The binding site on translation initiation factor IF-1 from the Patescibacteria group mixes nonpolar side chains with acidic and basic ones. A binder, here a helical minibinder of 93 residues, has to cover this surface without paying too much for the water it displaces from charged groups. All structures below are computed, and every effect on binding is a prediction, not a measurement.

Target sequence: MTKQQQNIEITGEVTQALPNTSFRVMLGPDAPAELVGKEILCMLAGKMRLYRIRVMPGDKVKVEMTPYDQTKGRIIFRDK

Starting binder: GEEERRERKSLAAVDVNLGVQDVVKEKGEDGKKAVRDFLSAFAKKYPSSAAQAAVMKKAIAKKEVDYEAVFKALMAMPDVEKLLEDFDKAFYQ

Co-folded model of the target and the binder:
């Protein structure tokens, strides 16, 4: 049985807020070894934008990443 | 700068790719049709991106959507930031 590569979900911490609901996020220890501690560029997921969820530097977040670009992600959940 | 612009386009491509996945997961075949119809309207509005929109429509029409092909088309799309804006309005209003 063969499968298309899947998206991954990783915890991280927001390090910088940028224009247009974009953020830099430092990936945490649950990331794949080659990504642990790396900082990636993220945008809020559309549902979070819809509900006007605010994200600030220091916030703990969950990031969704496509296998096709490991330098970008999407914030899908804010802890707290 | 030019690097910042490239990063914004790449981020838009990732966001749209994942957004399409959300719509398909939530709505199945109805979601595929909705995205293809959206892309048809988008291609009329932005002719410079029509070729890439057509590639995306074919990828999304498959029984199992070819999300790698969708991503590659988005990375090649001149108007991908406009696509993200329109996508949000159509699907996340």
């Amino acid at each position: 049985m063969t499968k298309q590569q899947q998206n991954i979900e990783i915890t991280g911490e927001v390090t910088q807020a940028l224009p247009n609901t974009s953020f830099r996020v430092m990936l945490g220890p649950d990331a794949p070894a080659e990504l642990v501690g790396k900082e990636i560029l993220c945008m809020l997921a559309g549902k979070m934008r819809l509900y006007r969820i605010r994200v600030m530097p220091g916030d703990k977040v969950k990031v969704e990443m496509t296998p096709y670009d490991q330098t970008k992600g999407r914030i899908i959940f804010r802890d707290k | 700068g030019e690097e910042e612009r490239r990063e914004r386009k790449s981020l838009a491509a990732v966001d749209v790719n994942l957004g399409v996945q959300d719509v398909v997961k939530e709505k199945g075949e109805d979601g595929k049709k909705a995205v293809r119809d959206f892309l048809s309207a988008f291609a009329k509005k932005y002719p410079s991106s029509a070729a890439q929109a057509a590639v995306m429509k074919k990828a999304i029409a498959k029984k199992e959507v070819d999300y790698e092909a969708v991503f590659k088309a988005l990375m090649a799309m001149p108007d991908v930031e406009k696509l993200l804006e329109d996508f949000d309005k159509a699907f996340y209003q």

Binder helix 1 supplies most of the starting contacts, while helix 4 meets target Y68 and helix 5 reaches target M43 and R49. The starting design is the first lead. Each variant is built on the current lead, and its swaps carry forward only if it ranks higher.

The first variant combines L18E and Q93Y. Binder L18 rests against target E64, T66 and R74, while the terminal Q93 only grazes target L50. Relative to the current lead, the pair is predicted to strongly disfavor complex formation. No reliable pose emerges. A plausible cause is the negative charge placed beside target E64, although the swaps are not separated.

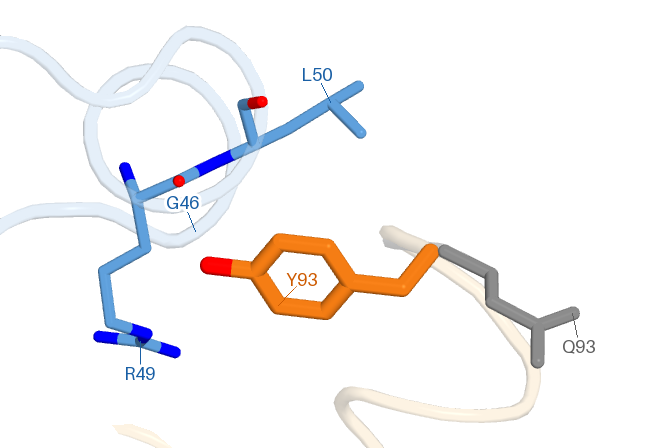
Q93Y is overlaid on the earlier pose, with the old side chain gray, the new one orange, and target G46, R49 and L50 blue. Here and below, any dashes link polar atoms that lie close in one sampled model; the text follows the consensus of the predictions, so the two can differ.

L18I changes the same leucine, alongside D22Y, which replaces a binder aspartate that pairs with target R74 but lies near the like-charged E64. Modeling says the swaps greatly weaken the interface. I18 loses target T66, and Y22 gives up the salt bridge to lean on and hydrogen-bond to target E64. Either loss could matter, and a new bridge from binder D15 to target R74 apparently does not compensate.

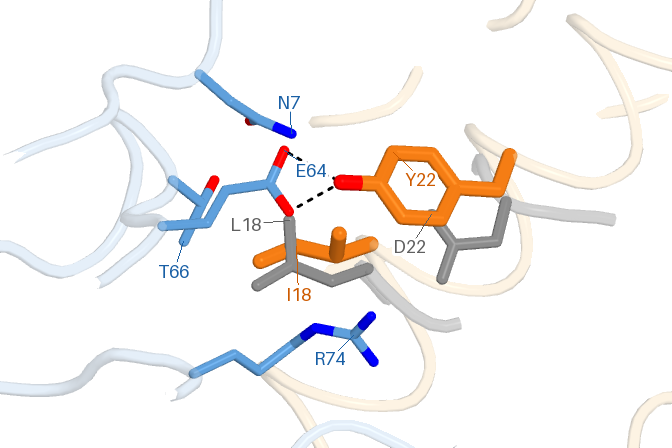
L18I and D22Y are shown with target N7, E64, T66 and R74.

Next come V14T, at a helix 1 valine touching target D69 and K72, and E68Y, at a helix 4 glutamate lying against target Y68. Benchmarked against the current lead, this variant ranks higher for predicted binding, and both swaps are kept. T14 retains only target K72, while binder Y68 still lies against target Y68 and adds a backbone hydrogen bond to it. Binder Y67 loses its backbone bond to target Q4. Aromatic pairing may help, as may a small polar residue among charges, but neither swap can be credited alone.

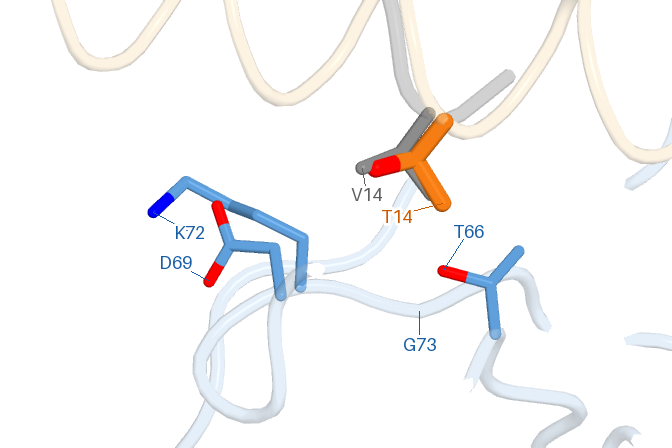
V14T is shown with target T66, D69, K72 and G73.

L18Q puts a neutral amide in place of the leucine covering target E64, T66 and R74. With the current lead as reference, predicted affinity decreases sharply. The complex has no dependable pose. Because this lone swap adds no charge, the position appears to need nonpolar bulk, probably to cover the carbon portions of those polar target side chains.

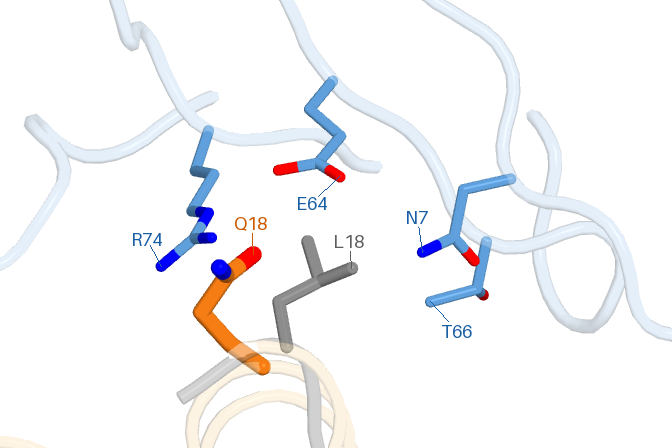
L18Q is overlaid on the earlier pose beside target N7, E64, T66 and R74.

T14Y and D88E alter a threonine touching target K72 and a helix 5 aspartate salt-bridged to target R49. Built from the current lead, this variant is predicted to be much the weaker binder. E88 keeps the bridge, and Y14 reaches target M43 and G73 and hydrogen-bonds to the backbone of T66, D69 and K72. However, binder S10 loses its bond to target D69, and binder L11 loses target C42. The large ring may gain its contacts by displacing its neighbors.

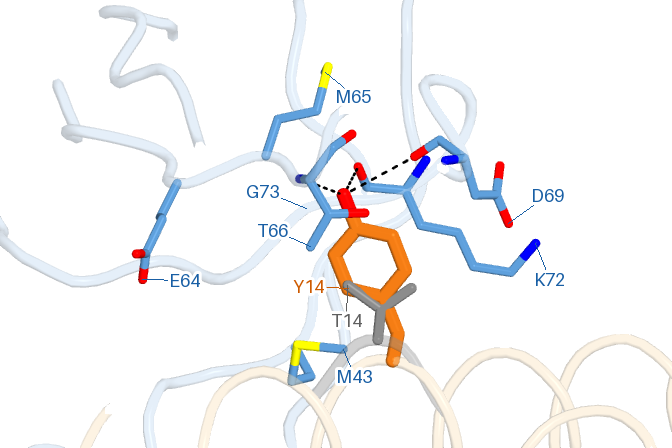
T14Y is shown with target M43, T66, D69, K72 and G73.

L11D replaces a helix 1 leucine seated among target L41, C42, M43 and K72, and F71Y adds a hydroxyl to a helix 4 ring touching target Y68. Relative to the current lead, the modeled swaps seem to strongly disfavor association. The binder cannot be placed with confidence. Burying a carboxylate on a largely nonpolar patch is the likelier cost, though F71Y may contribute.

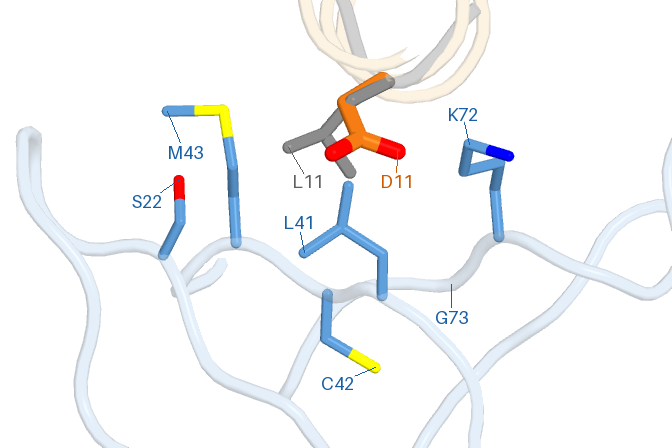
L11D is overlaid on the earlier pose beside target L41, C42, M43 and K72.

L18A trims the leucine over target E64, T66 and R74, while Y92N removes a loop ring lying on target G46 and K47. The model indicates a far weaker interface. It yields no trustworthy pose, so lost packing at one or both sites is only an inference.

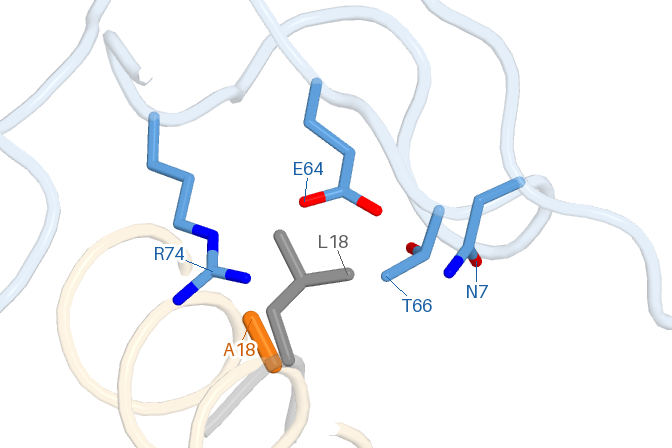
L18A is overlaid on the earlier pose beside target N7, E64, T66 and R74.

E2P and V20I change helix 1 residues that have no lasting contact with the target. Against the current lead, the variant ranks higher for computed binding and becomes the new lead. Neither new residue engages the target steadily, so contacts do not explain the gain. An effect on the binder's own fold is possible, since proline often suits the start of a helix.

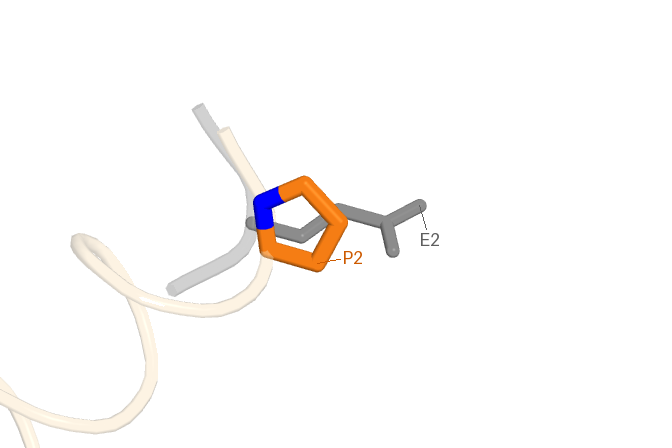
E2P is shown with no target residue near enough to draw.

Y68I replaces the binder tyrosine that lies against target Y68 and shares a backbone hydrogen bond with it. Predicted affinity decreases from that of the current lead. I68 still touches the target tyrosine, but the hydrogen bond is gone. A flat ring may position helix 4 better than a branched aliphatic group does.

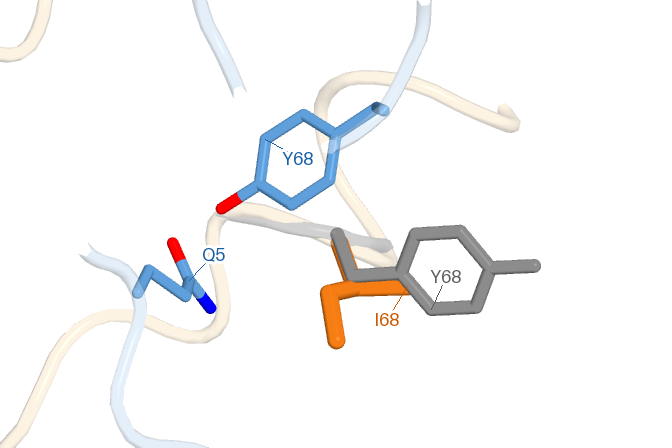
Binder Y68I is shown with target Q5 and Y68.

L11F enlarges the leucine nestled against target L41, C42, M43 and K72. The resulting variant is expected to bind far more weakly than the current lead. F11 keeps those partners and adds target S22, but binder E7 and S10 no longer pack against target K72, and binder L84 leaves target M43. The ring probably props the surrounding interface apart, suggesting that fit matters here as well as hydrophobicity.

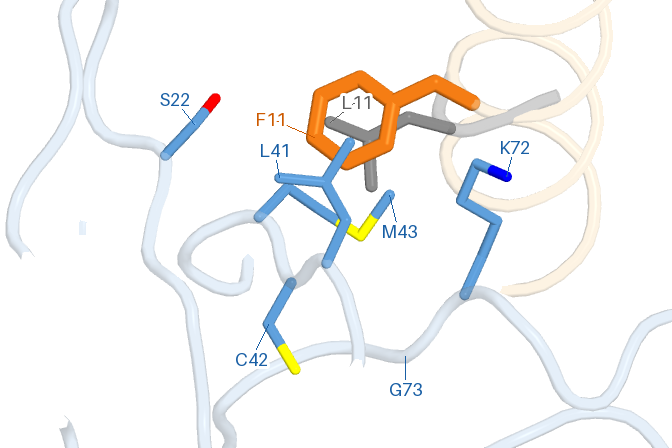
L11F is shown with target S22, L41, C42, M43 and K72.

D88E, now alone, lengthens the acid paired with target R49. Relative to the current lead, it is predicted to disfavor complex formation. The salt bridge persists, so the contacts offer no explanation, though a more flexible side chain may cost more to hold still. The milder loss suggests that T14Y added to the damage in the earlier pairing.

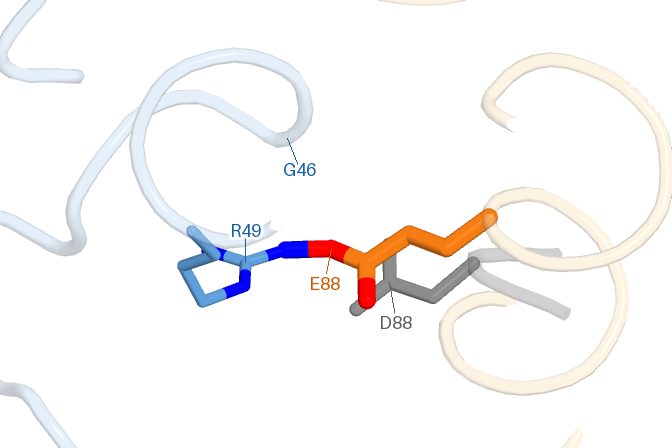
D88E is shown with target G46 and R49.

E7R reverses a helix 1 charge that pairs with target K72, and Y92L replaces the ring on target G46 and K47. According to the model, the interface weakens greatly. L92 keeps the tyrosine's partners, whereas R7 loses the bridge, touches target L41 and approaches the positively charged target R24. Electrostatics at binder position 7 is the more evident suspect, but a cost from Y92L cannot be excluded.

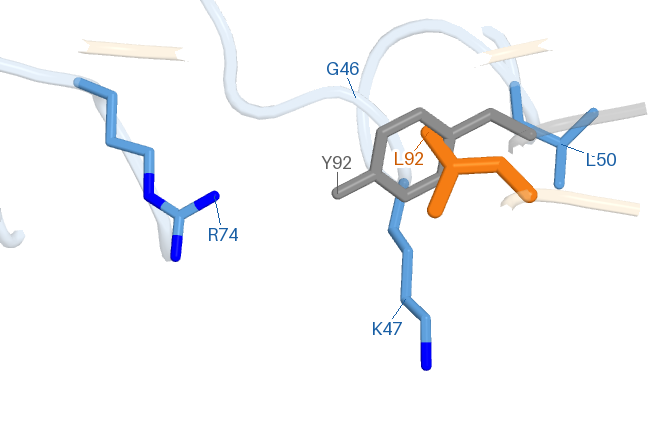
Y92L is shown with target G46, K47, L50 and R74.

S10Q extends a helix 1 serine that hydrogen-bonds to target D69 and touches K72, and it comes with D88E at the bridge to target R49. Benchmarked against the current lead, the variant ranks lower for predicted binding. Q10 bonds to target K72 instead of D69, E88 keeps its bridge, and binder Y92 loses target K47. Since D88E alone gives a comparable decline, the effect of S10Q is unresolved.

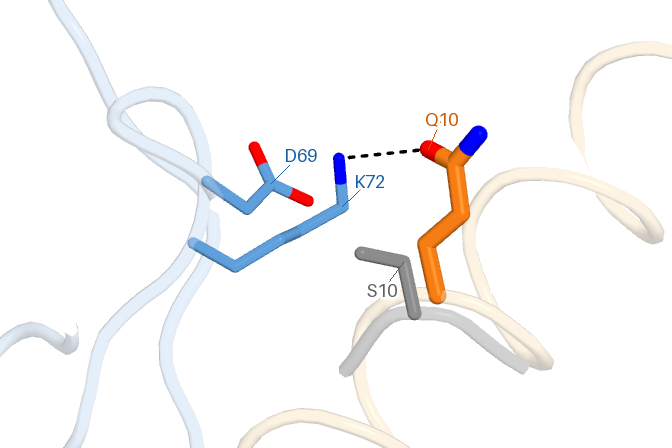
S10Q is shown with target D69 and K72.

L18A returns with Q21S, shortening both the leucine on target E64, T66 and R74 and a helix 1 glutamine hydrogen-bonded to target N7. Computed affinity falls far below that of the current lead. A18 reaches only target R74, S21 merely brushes target Q4 and Q5, and binder Y68 loses its backbone bond. The result fits a need for bulk at position 18, although the lost bond to target N7 may share the blame.

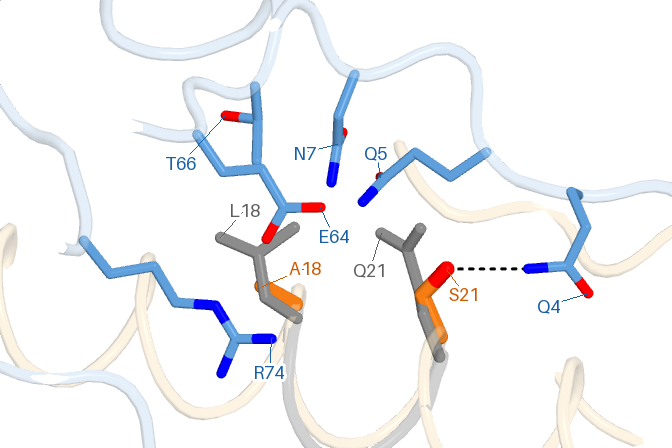
L18A and Q21S are shown with target Q4, Q5, N7, E64, T66 and R74.

D15I puts a nonpolar residue in place of a helix 1 aspartate salt-bridged to target R49. Built from the current lead, the variant is predicted to be the stronger binder, and the swap carries forward. I15 settles against target M43 and R74. Covering methionine and the carbon stem of arginine probably repays more than the ion pair, whose partners must shed water. Target R49 also still has binder D88 as a partner.

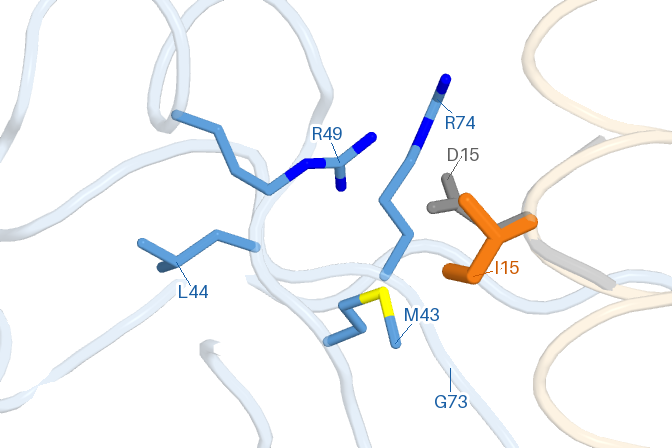
D15I is shown with target M43, L44, R49, G73 and R74.

I15W introduces a large ring where the isoleucine meets target M43 and R74. In the prediction, it seems to leave complex formation about as favorable as for the current lead, so I15 stays. W15 retains those contacts and hydrogen-bonds to the backbone of target L44, while binder D22 comes near the like-charged target E64. The site evidently has room, but the added bond brings no clear net benefit.

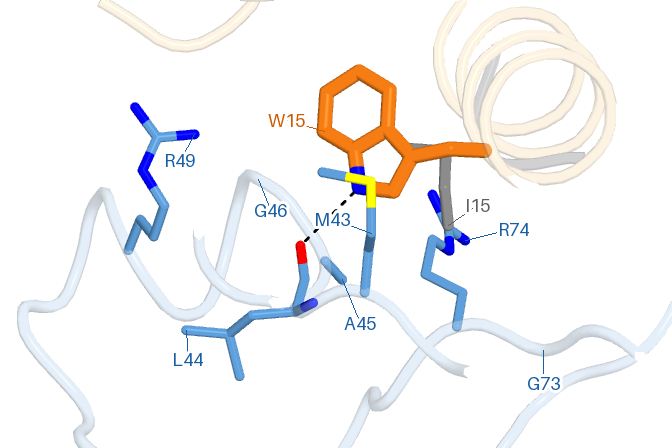
I15W is shown with target M43, L44, R49 and R74.

L18F makes the residue over target E64, T66 and R74 aromatic. Modeling says the interface remains about as strong, and the current lead is retained. F18 keeps the leucine's partners and adds target N7 and M65, while binder E7 and S10 lose packing against target K72. These changes may offset each other, and the tolerance supports a preference for large nonpolar residues here.

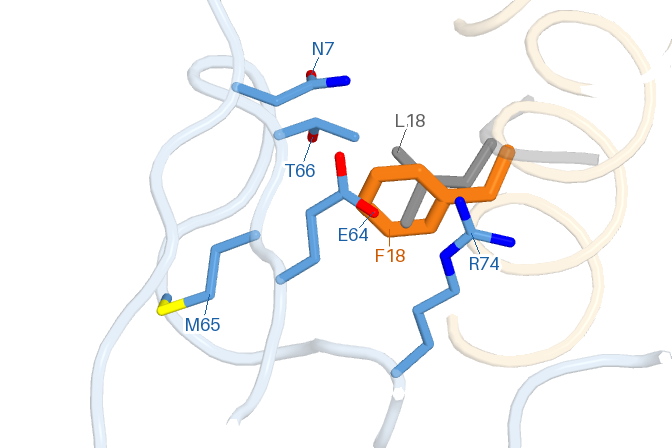
L18F is shown with target N7, E64, M65, T66 and R74.

N17R lengthens and charges a helix 1 residue that only skims target T66 and Y68. Compared with the current lead, the variant ranks lower for modeled binding. R17 now lies against both, but binder Y67 loses contact with target Y68. The arginine may be competing with helix 4 for the same ring.

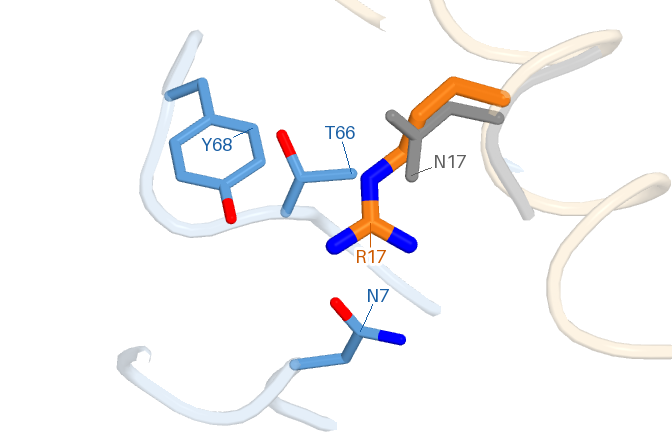
N17R is shown with target N7, T66 and Y68.

I15L shifts the branch point of the side chain on target M43 and R74. With the current lead as reference, predicted affinity is roughly maintained, and the swap is not adopted. L15 touches the same residues, suggesting that nonpolar character matters more here than exact shape.

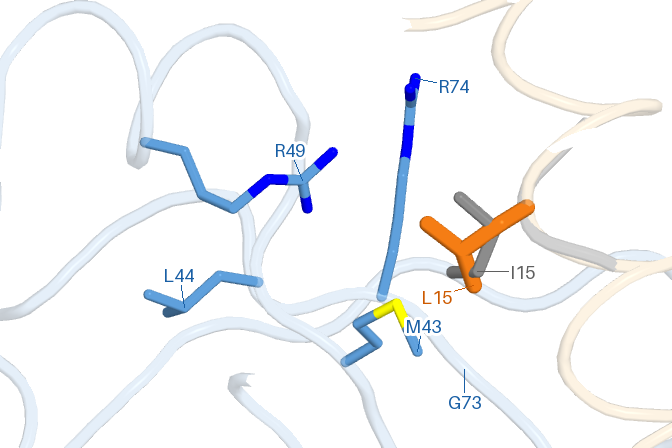
I15L is shown with target M43, L44, R49, G73 and R74.

The best design overall carries E2P, V14T, D15I, V20I and E68Y. It ranks far above the starting design for predicted binding, and its interface is modeled with confidence.

Final binder: GPEERRERKSLAATIVNLGIQDVVKEKGEDGKKAVRDFLSAFAKKYPSSAAQAAVMKKAIAKKEVDYYAVFKALMAMPDVEKLLEDFDKAFYQ

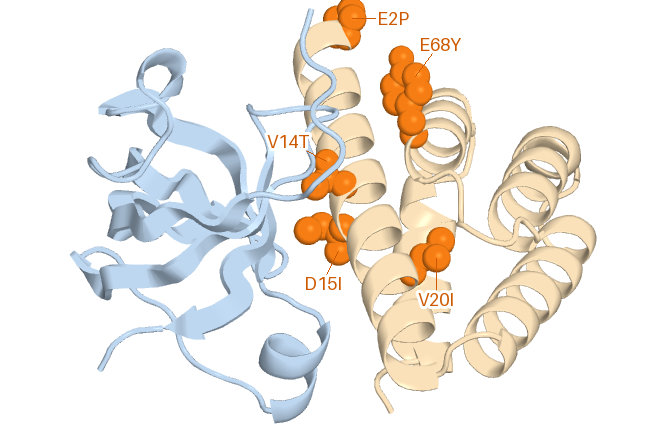
The final complex is shown with the target pale blue, the binder pale orange, and side chains that differ from the start as orange spheres.

The predictions favor a nonpolar stripe along binder helix 1, at positions 11, 15 and 18. Position 11, on target L41, C42 and M43, does best with leucine and appears to lack room for phenylalanine. Position 15, on target M43 and R74, accepts isoleucine, leucine or tryptophan in preference to aspartate. Position 18, over target E64, T66 and R74, favors leucine or phenylalanine, and variants with polar, small or beta-branched residues there fare poorly, though only glutamine is tested alone.

Around this stripe, the favored binder keeps a small residue at 14, E7 paired with target K72, S10 bonded to target D69, Q21 bonded to target N7, D22 paired with target R74, and aspartate rather than glutamate at 88 facing target R49. Binder aromatics at 67, 68 and 71 gather around target Y68, and binder Y92 covers target G46 and K47. Several of these preferences rest on paired swaps or on contacts alone and are less certain. The predictions argue against acidic residues in the stripe, arginine at 17 and probably at 7, and larger side chains that gain contacts by dislodging their neighbors.